Swaps in a minibinder against a DUF4440 domain-containing protein

The target was a DUF4440 domain-containing protein from Enterobacterales.

Target sequence: MNKEDELLAMLVRYEQQLHDPEIRCQPEVVERLLHHDFFEIGRSGRRYSREQVIAALANEAAEPIASDDFALSMHNNGYALLTYRSFILNGQGQNTKQTLRTSLWVACKTTPSRWQMHFHQGTPMAE

Starting binder: SRRRELEEAVDRTYDAIDRVQEELEKAKGGRKRALRRLLEQLHIELAILVAELIIEKEREREREEQ

This is the structural model for those sequences.
């Protein structure tokens, strides 16, 4: 497995931690994954601060977010741009709230093996 | 400057999104589906531009520290 594949697998694992209700409800875990300047553009186009996102994840209902189609669309100079699809399975096994997601990940300059999310955007998918 | 160019591109993209959203509220059938696809593409472009702007601002900060 090359370095790009190893990075992709690691970032996928981090994204999936944020999708898991048992993990994302733990603010200290989320805080370690989010850059201090982190912000998010949500499905509505509204901007959310790091503090707002941490609080929202701590209080979010228990529905897990499923995801697929991960791709590392850019990786250079300690920055990585990750894209993927997310969705929620309803009680009928149907995919709902399909969202195209984009995350900018940044390597820590003093500990380059450590990566944090600097930016995230969710885009409602067209049918 | 690179930063200013990115900021202007972000602003133009937000403006385009607003216009498409207004048209989407009036649209039906095939036009509505086409506008939804355009809106998705504009949001994808927005995310890329915002990511590039973040990177550019960080590069400027690093240059100023030298």
């Amino acid at each position: 497995m090359n370095k790009e594949d190893e990075l992709l697998a690691m970032l996928v694992r981090y994204e999936q931690q944020l999708h898991d209700p048992e993990i994302r409800c733990q603010p200290e875990v989320v805080e370690r994954l989010l850059h201090h300047d982190f912000f998010e553009i949500g499905r509505s186009g509204r901007r959310y601060s790091r503090e707002q996102v941490i609080a929202a994840l701590a209080n979010e209902a228990a529905e897990p977010i499923a995801s697929d189609d991960f791709a590392l669309s850019m990786h250079n100079n300690g920055y990585a741009l990750l894209t993927y699809r997310s969705f929620i399975l309803n009680g009928q096994g149907q995919n709902t709230k399909q969202t195209l997601r984009t995350s900018l990940w940044v390597a820590c300059k003093t500990t380059p093996s450590r990566w944090q999310m600097h930016f995230h955007q969710g885009t409602p998918m067209a049918e | 400057s690179r930063r200013r160019e990115l900021e202007e591109a972000v602003d133009r993209t937000y403006d385009a999104i607003d216009r498409v959203q207004e048209e989407l509220e009036k649209a039906k059938g095939g036009r509505k589906r086409a506008l939804r696809r355009l809106l998705e593409q504009l949001h994808i472009e927005l995310a890329i531009l915002v990511a590039e702007l973040i990177i550019e601002k960080e590069r400027e900060r690093e240059r100023e520290e030298q």

All structures and binding outcomes here are computed predictions, with no experiment behind them.

We began with the starting binder as the template and the swap I54K. Ile54, on the binder's second helix, lay against Phe39, Leu104, His118 and Phe119 in the target's strands. The mutant was expected to be a much weaker binder. It sat in a different pose, with Lys54 hydrogen-bonded to the target's Thr83 and touching Leu100. A largely hydrophobic patch was probably a poor home for a charge.

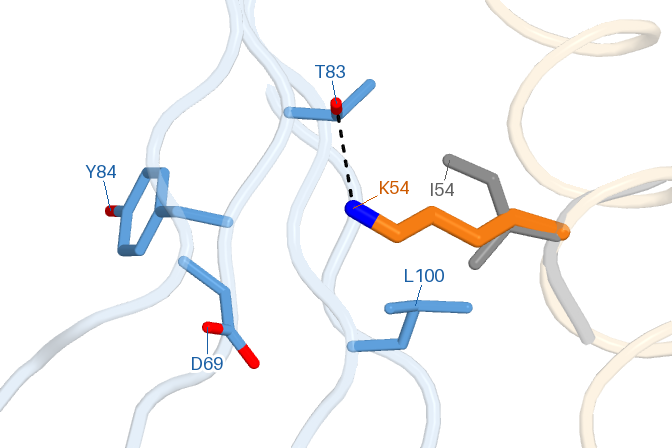
I54K near the target's Thr83 and Leu100, with the old binder superposed on the new pose, the old side chain gray, the new one orange and target residues blue. In every panel, a dashed line is a polar contact in that particular model; the text goes by what most predictions agree on, which may be fewer bonds.

I44T/E58F/E62Q changed three places along the same helix. Ile44 rested on the target's Leu100, Glu58 grazed its Tyr79, and Glu62 formed a salt bridge with its Lys109. The result was a large predicted loss. The pose shifted, Thr44 only brushed the target, and neither Phe58 nor Gln62 found a steady partner. Both reduced packing and the missing charge could have contributed.

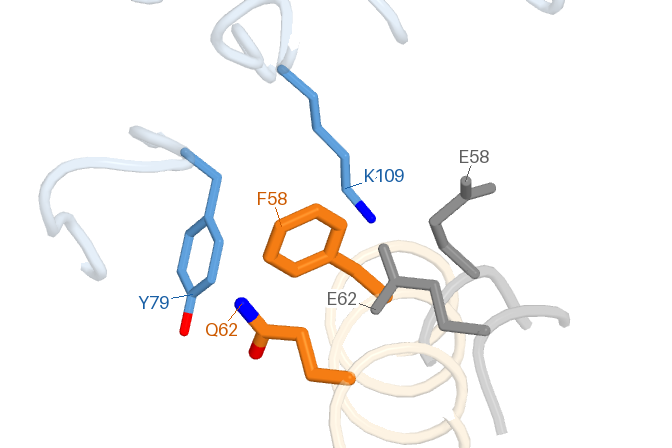
E58F and E62Q with the target's Tyr79 and Lys109.

In A47G/I54Y/I55F, the Ile54 swap was joined by swaps at Ala47, which touched the target's Thr102 and Gln121, and Ile55, which touched its Tyr79 and Leu104. The modelled interface deteriorated sharply. Gly47 made a backbone hydrogen bond to Gln121, but Tyr54 reached the target's Val106 while losing Phe39 and Phe119, and Phe55 kept only Tyr79. The rings may have been too bulky, though no single swap could be blamed.

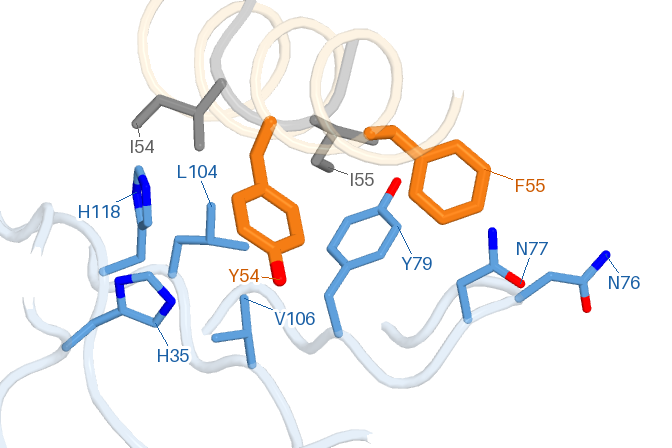
I54Y and I55F with the target's Tyr79, Leu104, Val106 and His118.

E62I changed only the glutamate that paired with Lys109 in a target loop. This mutant was predicted to bind far worse, and no reliable pose emerged. Isoleucine cannot complement a positive charge, so the salt bridge seemed to be an important anchor.

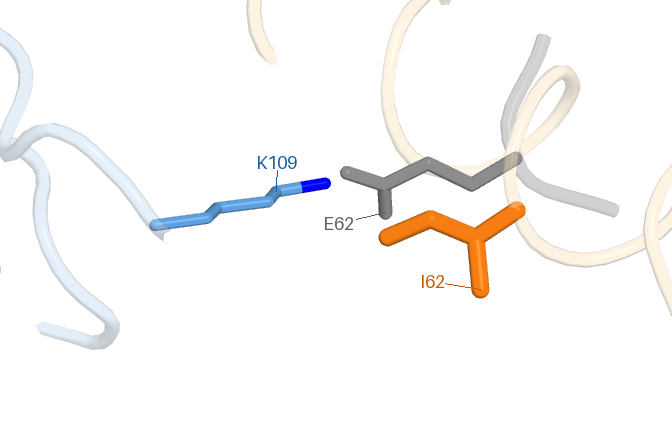
E62I beside the target's Lys109.

L46F/E58L/R61L involved three binder residues at the margins: Leu46, Glu58 and Arg61 just skimmed the target's Gln121, Tyr79 and Asp37, respectively. Together the swaps were predicted to be strongly deleterious. The binder could no longer be placed with confidence, which those faint original contacts did not explain.

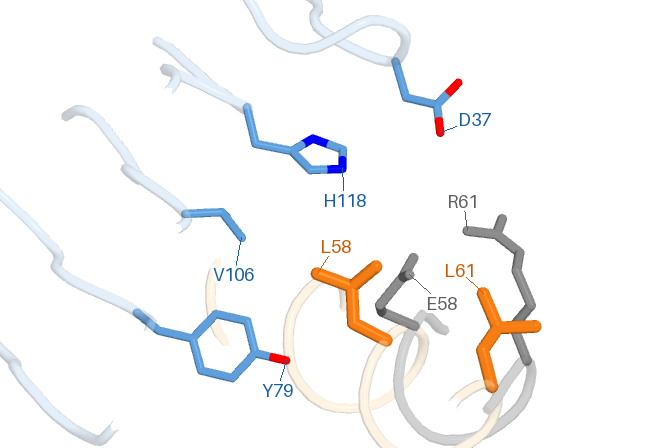
E58L and R61L with the target's Asp37, Tyr79, Val106 and His118.

Then came E40V, at a second-helix glutamate in loose contact with the target's Leu100, Thr123 and Met125. The mutant was expected to be a weaker binder. Val40 did settle against Leu100 and Thr123, but the pose shifted. Although the binder's Ala47 gained the target's Phe119, Ile54 lost both Phe39 and Phe119. Local packing had apparently come at the expense of a more valuable contact.

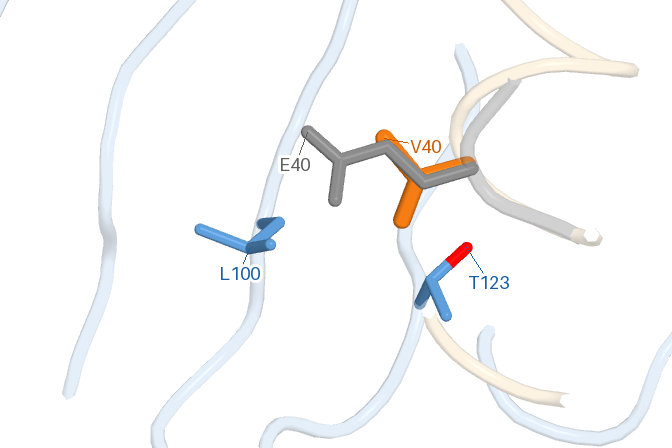
E40V with the target's Leu100 and Thr123, the old binder superposed on the new pose.

I55F was next tried alone, replacing the isoleucine that spanned the target's Tyr79 and Leu104. It brought a large predicted loss. Phe55 held only Tyr79, the neighboring Ile54 lost Leu104 and Phe119, and Glu62 lost its salt bridge. New contacts elsewhere, including a salt bridge from the binder's Arg36 to the target's Glu127, did not compensate. The ring probably kept this end of the helix from seating closely.

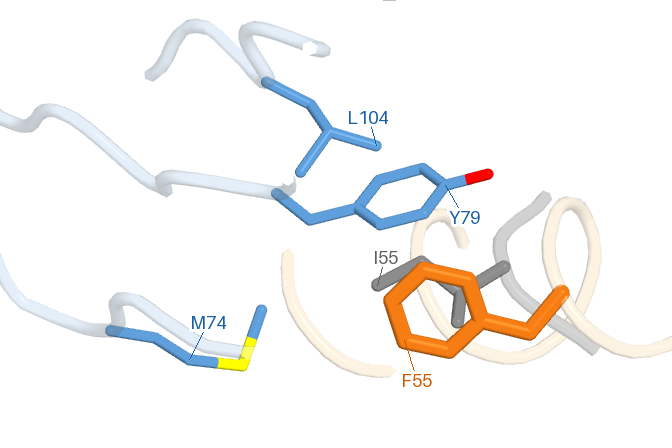
I55F with the target's Met74, Tyr79 and Leu104.

H43L replaced a second-helix histidine that leaned on the target's Thr123 and hydrogen-bonded through its own backbone to Gln121. Predicted binding was far worse, and the model gave no dependable pose. Leucine has the same backbone, so the side chain presumably mattered, perhaps because these polar surroundings suited a polar group.

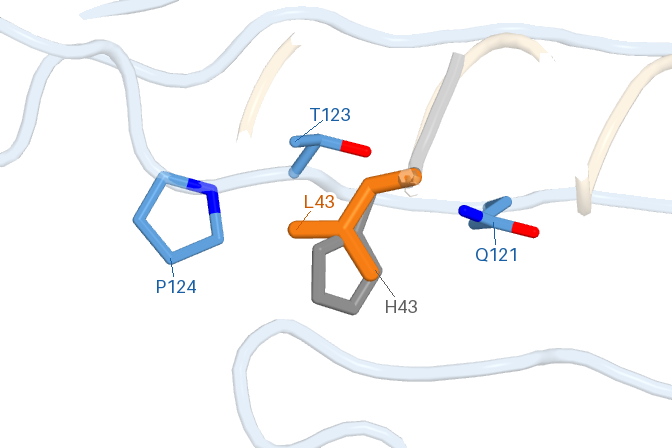
H43L, superposed on the template's pose, with the target's Gln121, Thr123 and Pro124.

I48Y altered a second-helix isoleucine that hardly reached the target's Leu81. The modelled interface improved. Tyr48 packed against Leu81 and made a hydrogen bond to the backbone of the target's Ser73. The longer side chain seemed to bridge a gap, offering a ring to the leucine and a hydroxyl to the backbone. This mutant became the template.

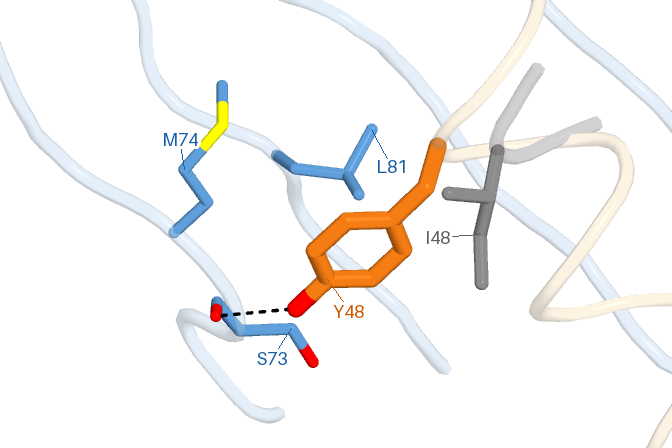
I48Y with the target's Ser73, Met74 and Leu81.

With Tyr48 in place, I54H revisited the isoleucine nestled among the target's Phe39, Leu104, His118 and Phe119. The swap was predicted to be strongly deleterious, leaving no trustworthy pose. A flat, polar ring was probably a poor substitute for branched hydrocarbon in that patch.

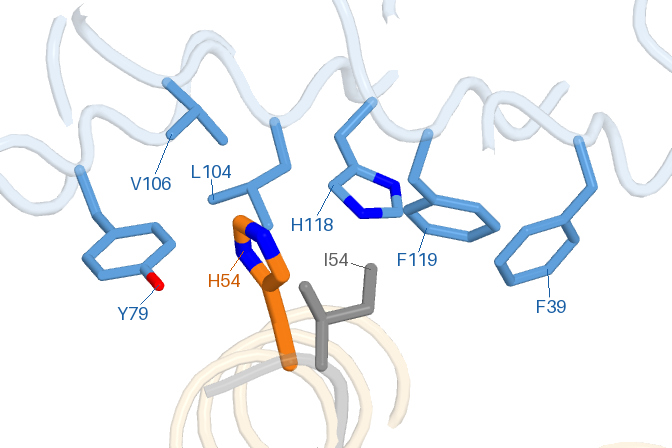
I54H, superposed on the template's pose, with the target's Phe39, Leu104, His118 and Phe119.

R36F/A51V/I54L combined another Ile54 swap with two more on that helix. Arg36 touched the target's Met125 and hydrogen-bonded to Gln98 and the Ala126 backbone, while Ala51 sat against the target's Leu104. A much weaker binder was expected, and its position was uncertain. Lost hydrogen bonds, crowding at position 51 or leucine's different shape could each have been responsible.

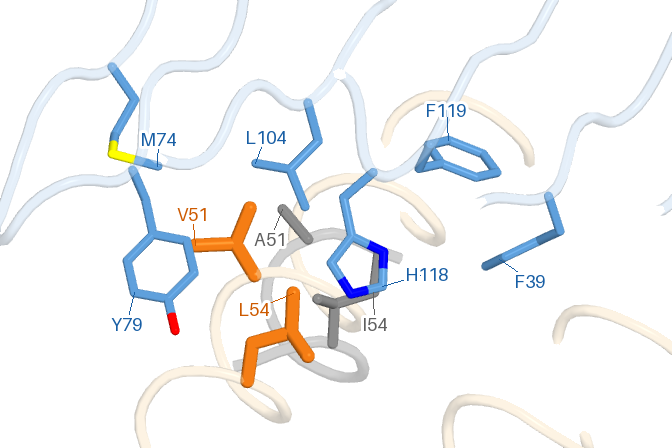
A51V and I54L with the target's Phe39, Tyr79, Leu104 and Phe119.

E40Q/E52L/E58A removed three glutamates from the second helix. In this template Glu40 touched the target's Leu100, Glu52 had no steady partner, and Glu58 grazed the target's Tyr79 and Lys109. The combination gave a predicted gain. Gln40 kept Leu100, added the target's Met125 and Ala126, and hydrogen-bonded to the Ala126 backbone. Leu52 brushed the target's His75, and Ala58 packed on Tyr79.

The pose shifted, bringing the binder's Ile44 onto Leu100 and Ala47 onto the target's Phe119 and Gln121, while first-helix residues Tyr14, Gln21 and Leu24 each gave up a contact. Shedding charge and bulk may have let the second helix settle more snugly, but the credit could not be divided. All three swaps joined Tyr48 in the template.

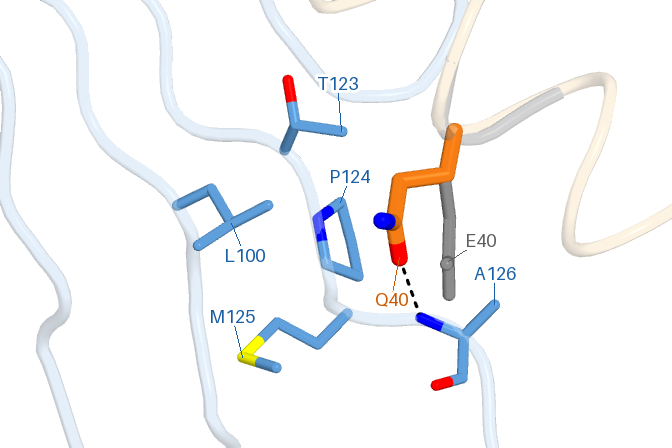
E40Q with the target's Leu100, Met125 and Ala126, the old binder superposed on the new pose.

H43T/I54E/E62Y changed three well-connected residues. The binder's His43 now also hydrogen-bonded to the backbone of the target's Arg43, Ile54 had added the target's Tyr79, and Glu62 engaged its Asn77 as well as Lys109. The modelled interface deteriorated severely, with no confident placement. Each position had already proved sensitive alone, so a shortened polar side chain, a charge in the hydrophobic patch and a lost salt bridge were all plausible causes.

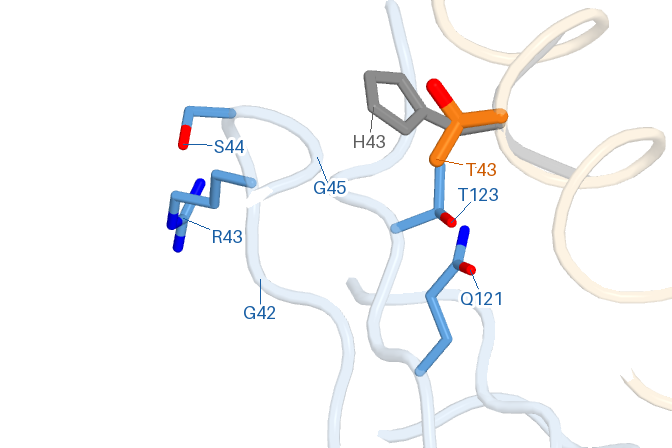
H43T, superposed on the template's pose, with the target's Arg43, Gln121 and Thr123.

Q21N/H43P/R59E paired another His43 swap with changes at first-helix Gln21, which skimmed the target's Arg43 and Ser44, and second-helix Arg59, which lay on its Asn76. This mutant was predicted to bind much worse. Pro43 kept the target's Thr123 but neither hydrogen bond, Asn21 and Glu59 had no steady contacts, and Gln40 lost the target's Met125 and Ala126. Proline may have distorted the helix, although its effect was not isolated.

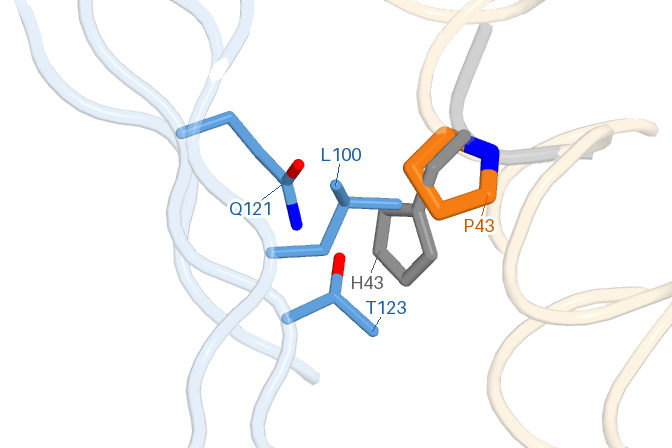
H43P with the target's Leu100, Gln121 and Thr123, the old binder superposed on the new pose.

L46R replaced a leucine that by now rested on the target's Ile41. The swap was predicted to be neutral, and the template was retained. Arg46 hydrogen-bonded to the target's Gln121 instead, while Arg59 lost the target's Asn76. The new polar contact seemed roughly to offset the lost packing.

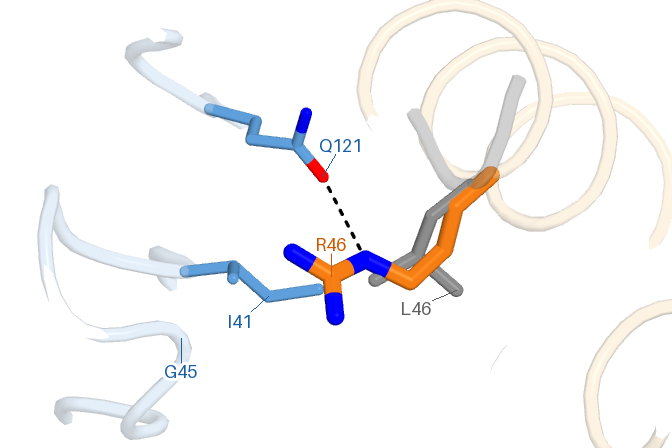
L46R with the target's Ile41, Gly45 and Gln121.

H43K returned to the histidine that linked the target's Arg43 backbone, Gln121 and Thr123. Predicted binding was essentially unchanged, so histidine stayed. Lys43 reproduced all three contacts. The position apparently needed a side chain able to reach the target's backbone and donate a hydrogen bond, which leucine, threonine and proline were ill equipped to do.

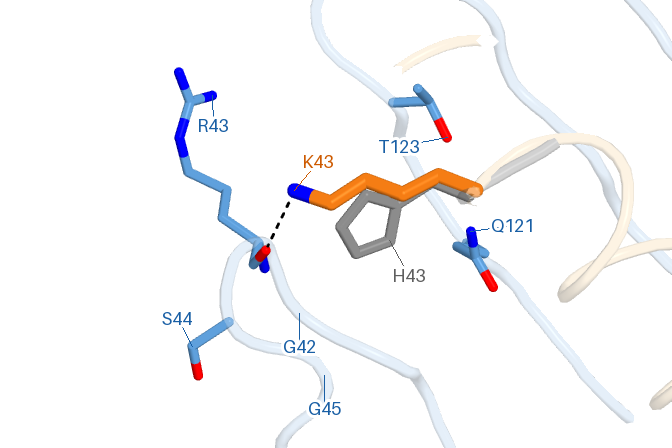
H43K with the target's Arg43, Gln121 and Thr123.

In Q40Y/L46Y/V50A, the outgoing Gln40 touched the target's Leu100, Met125 and Ala126, Leu46 touched its Ile41, and Val50 touched its Phe39, Ile41 and Phe119. The predicted loss was large. Tyr40 packed on Leu100 and Thr123 without the Ala126 hydrogen bond, Tyr46 added Phe119, and Ala50 kept only Phe119. His43 gained hydrogen bonds, but Ile55 and Ala58 lost packing. Extra bulk in two places and less in a third may have unsettled the helix.

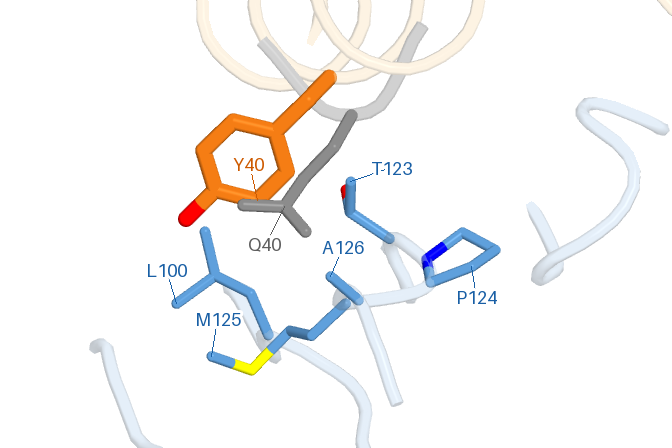
Q40Y with the target's Leu100, Thr123, Met125 and Ala126.

The best design overall therefore carried E40Q/I48Y/E52L/E58A. It had a confidently modelled interface and was predicted to bind better than the starting binder.

Final binder: SRRRELEEAVDRTYDAIDRVQEELEKAKGGRKRALRRLLQQLHIELAYLVALLIIEKAREREREEQ

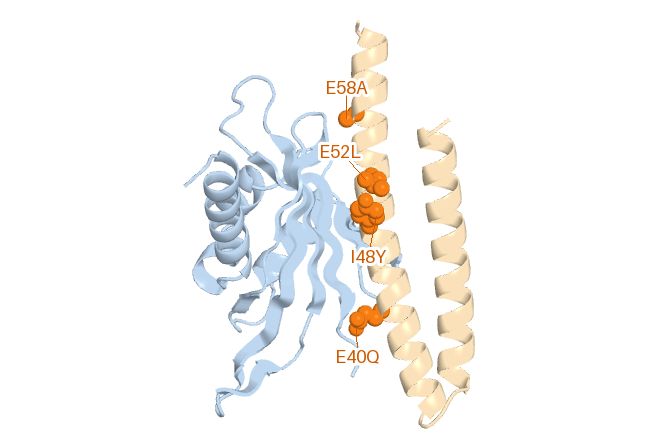
The final complex, with the target pale blue, the binder pale orange and side chains that differ from the start as orange spheres.

So what did this target want? The predictions favored a helix laid closely across its strands, with branched hydrophobic side chains at the center: Ile54 among the target's Phe39, Tyr79, Leu104, His118 and Phe119, flanked by Val50 and Ile55. Small alanines at binder positions 47, 51 and 58 and Ile44 on the target's Leu100 accompanied them, though none was tested alone. Tyrosine was favored at position 48, where it kept its packing on the target's Leu81 in the final model, although the Ser73 hydrogen bond did not persist.

Around that core, the predictions favored histidine or lysine at binder position 43 and glutamate at 62, opposite the target's Lys109. Gln40, bonded to the target's Ala126 backbone, belonged to a favorable combination, and position 46 accepted leucine or arginine. The changes to avoid, on these predictions, were charged or aromatic residues at 54, phenylalanine at 55, valine at 40, leucine at 43 and loss of the negative charge at 62.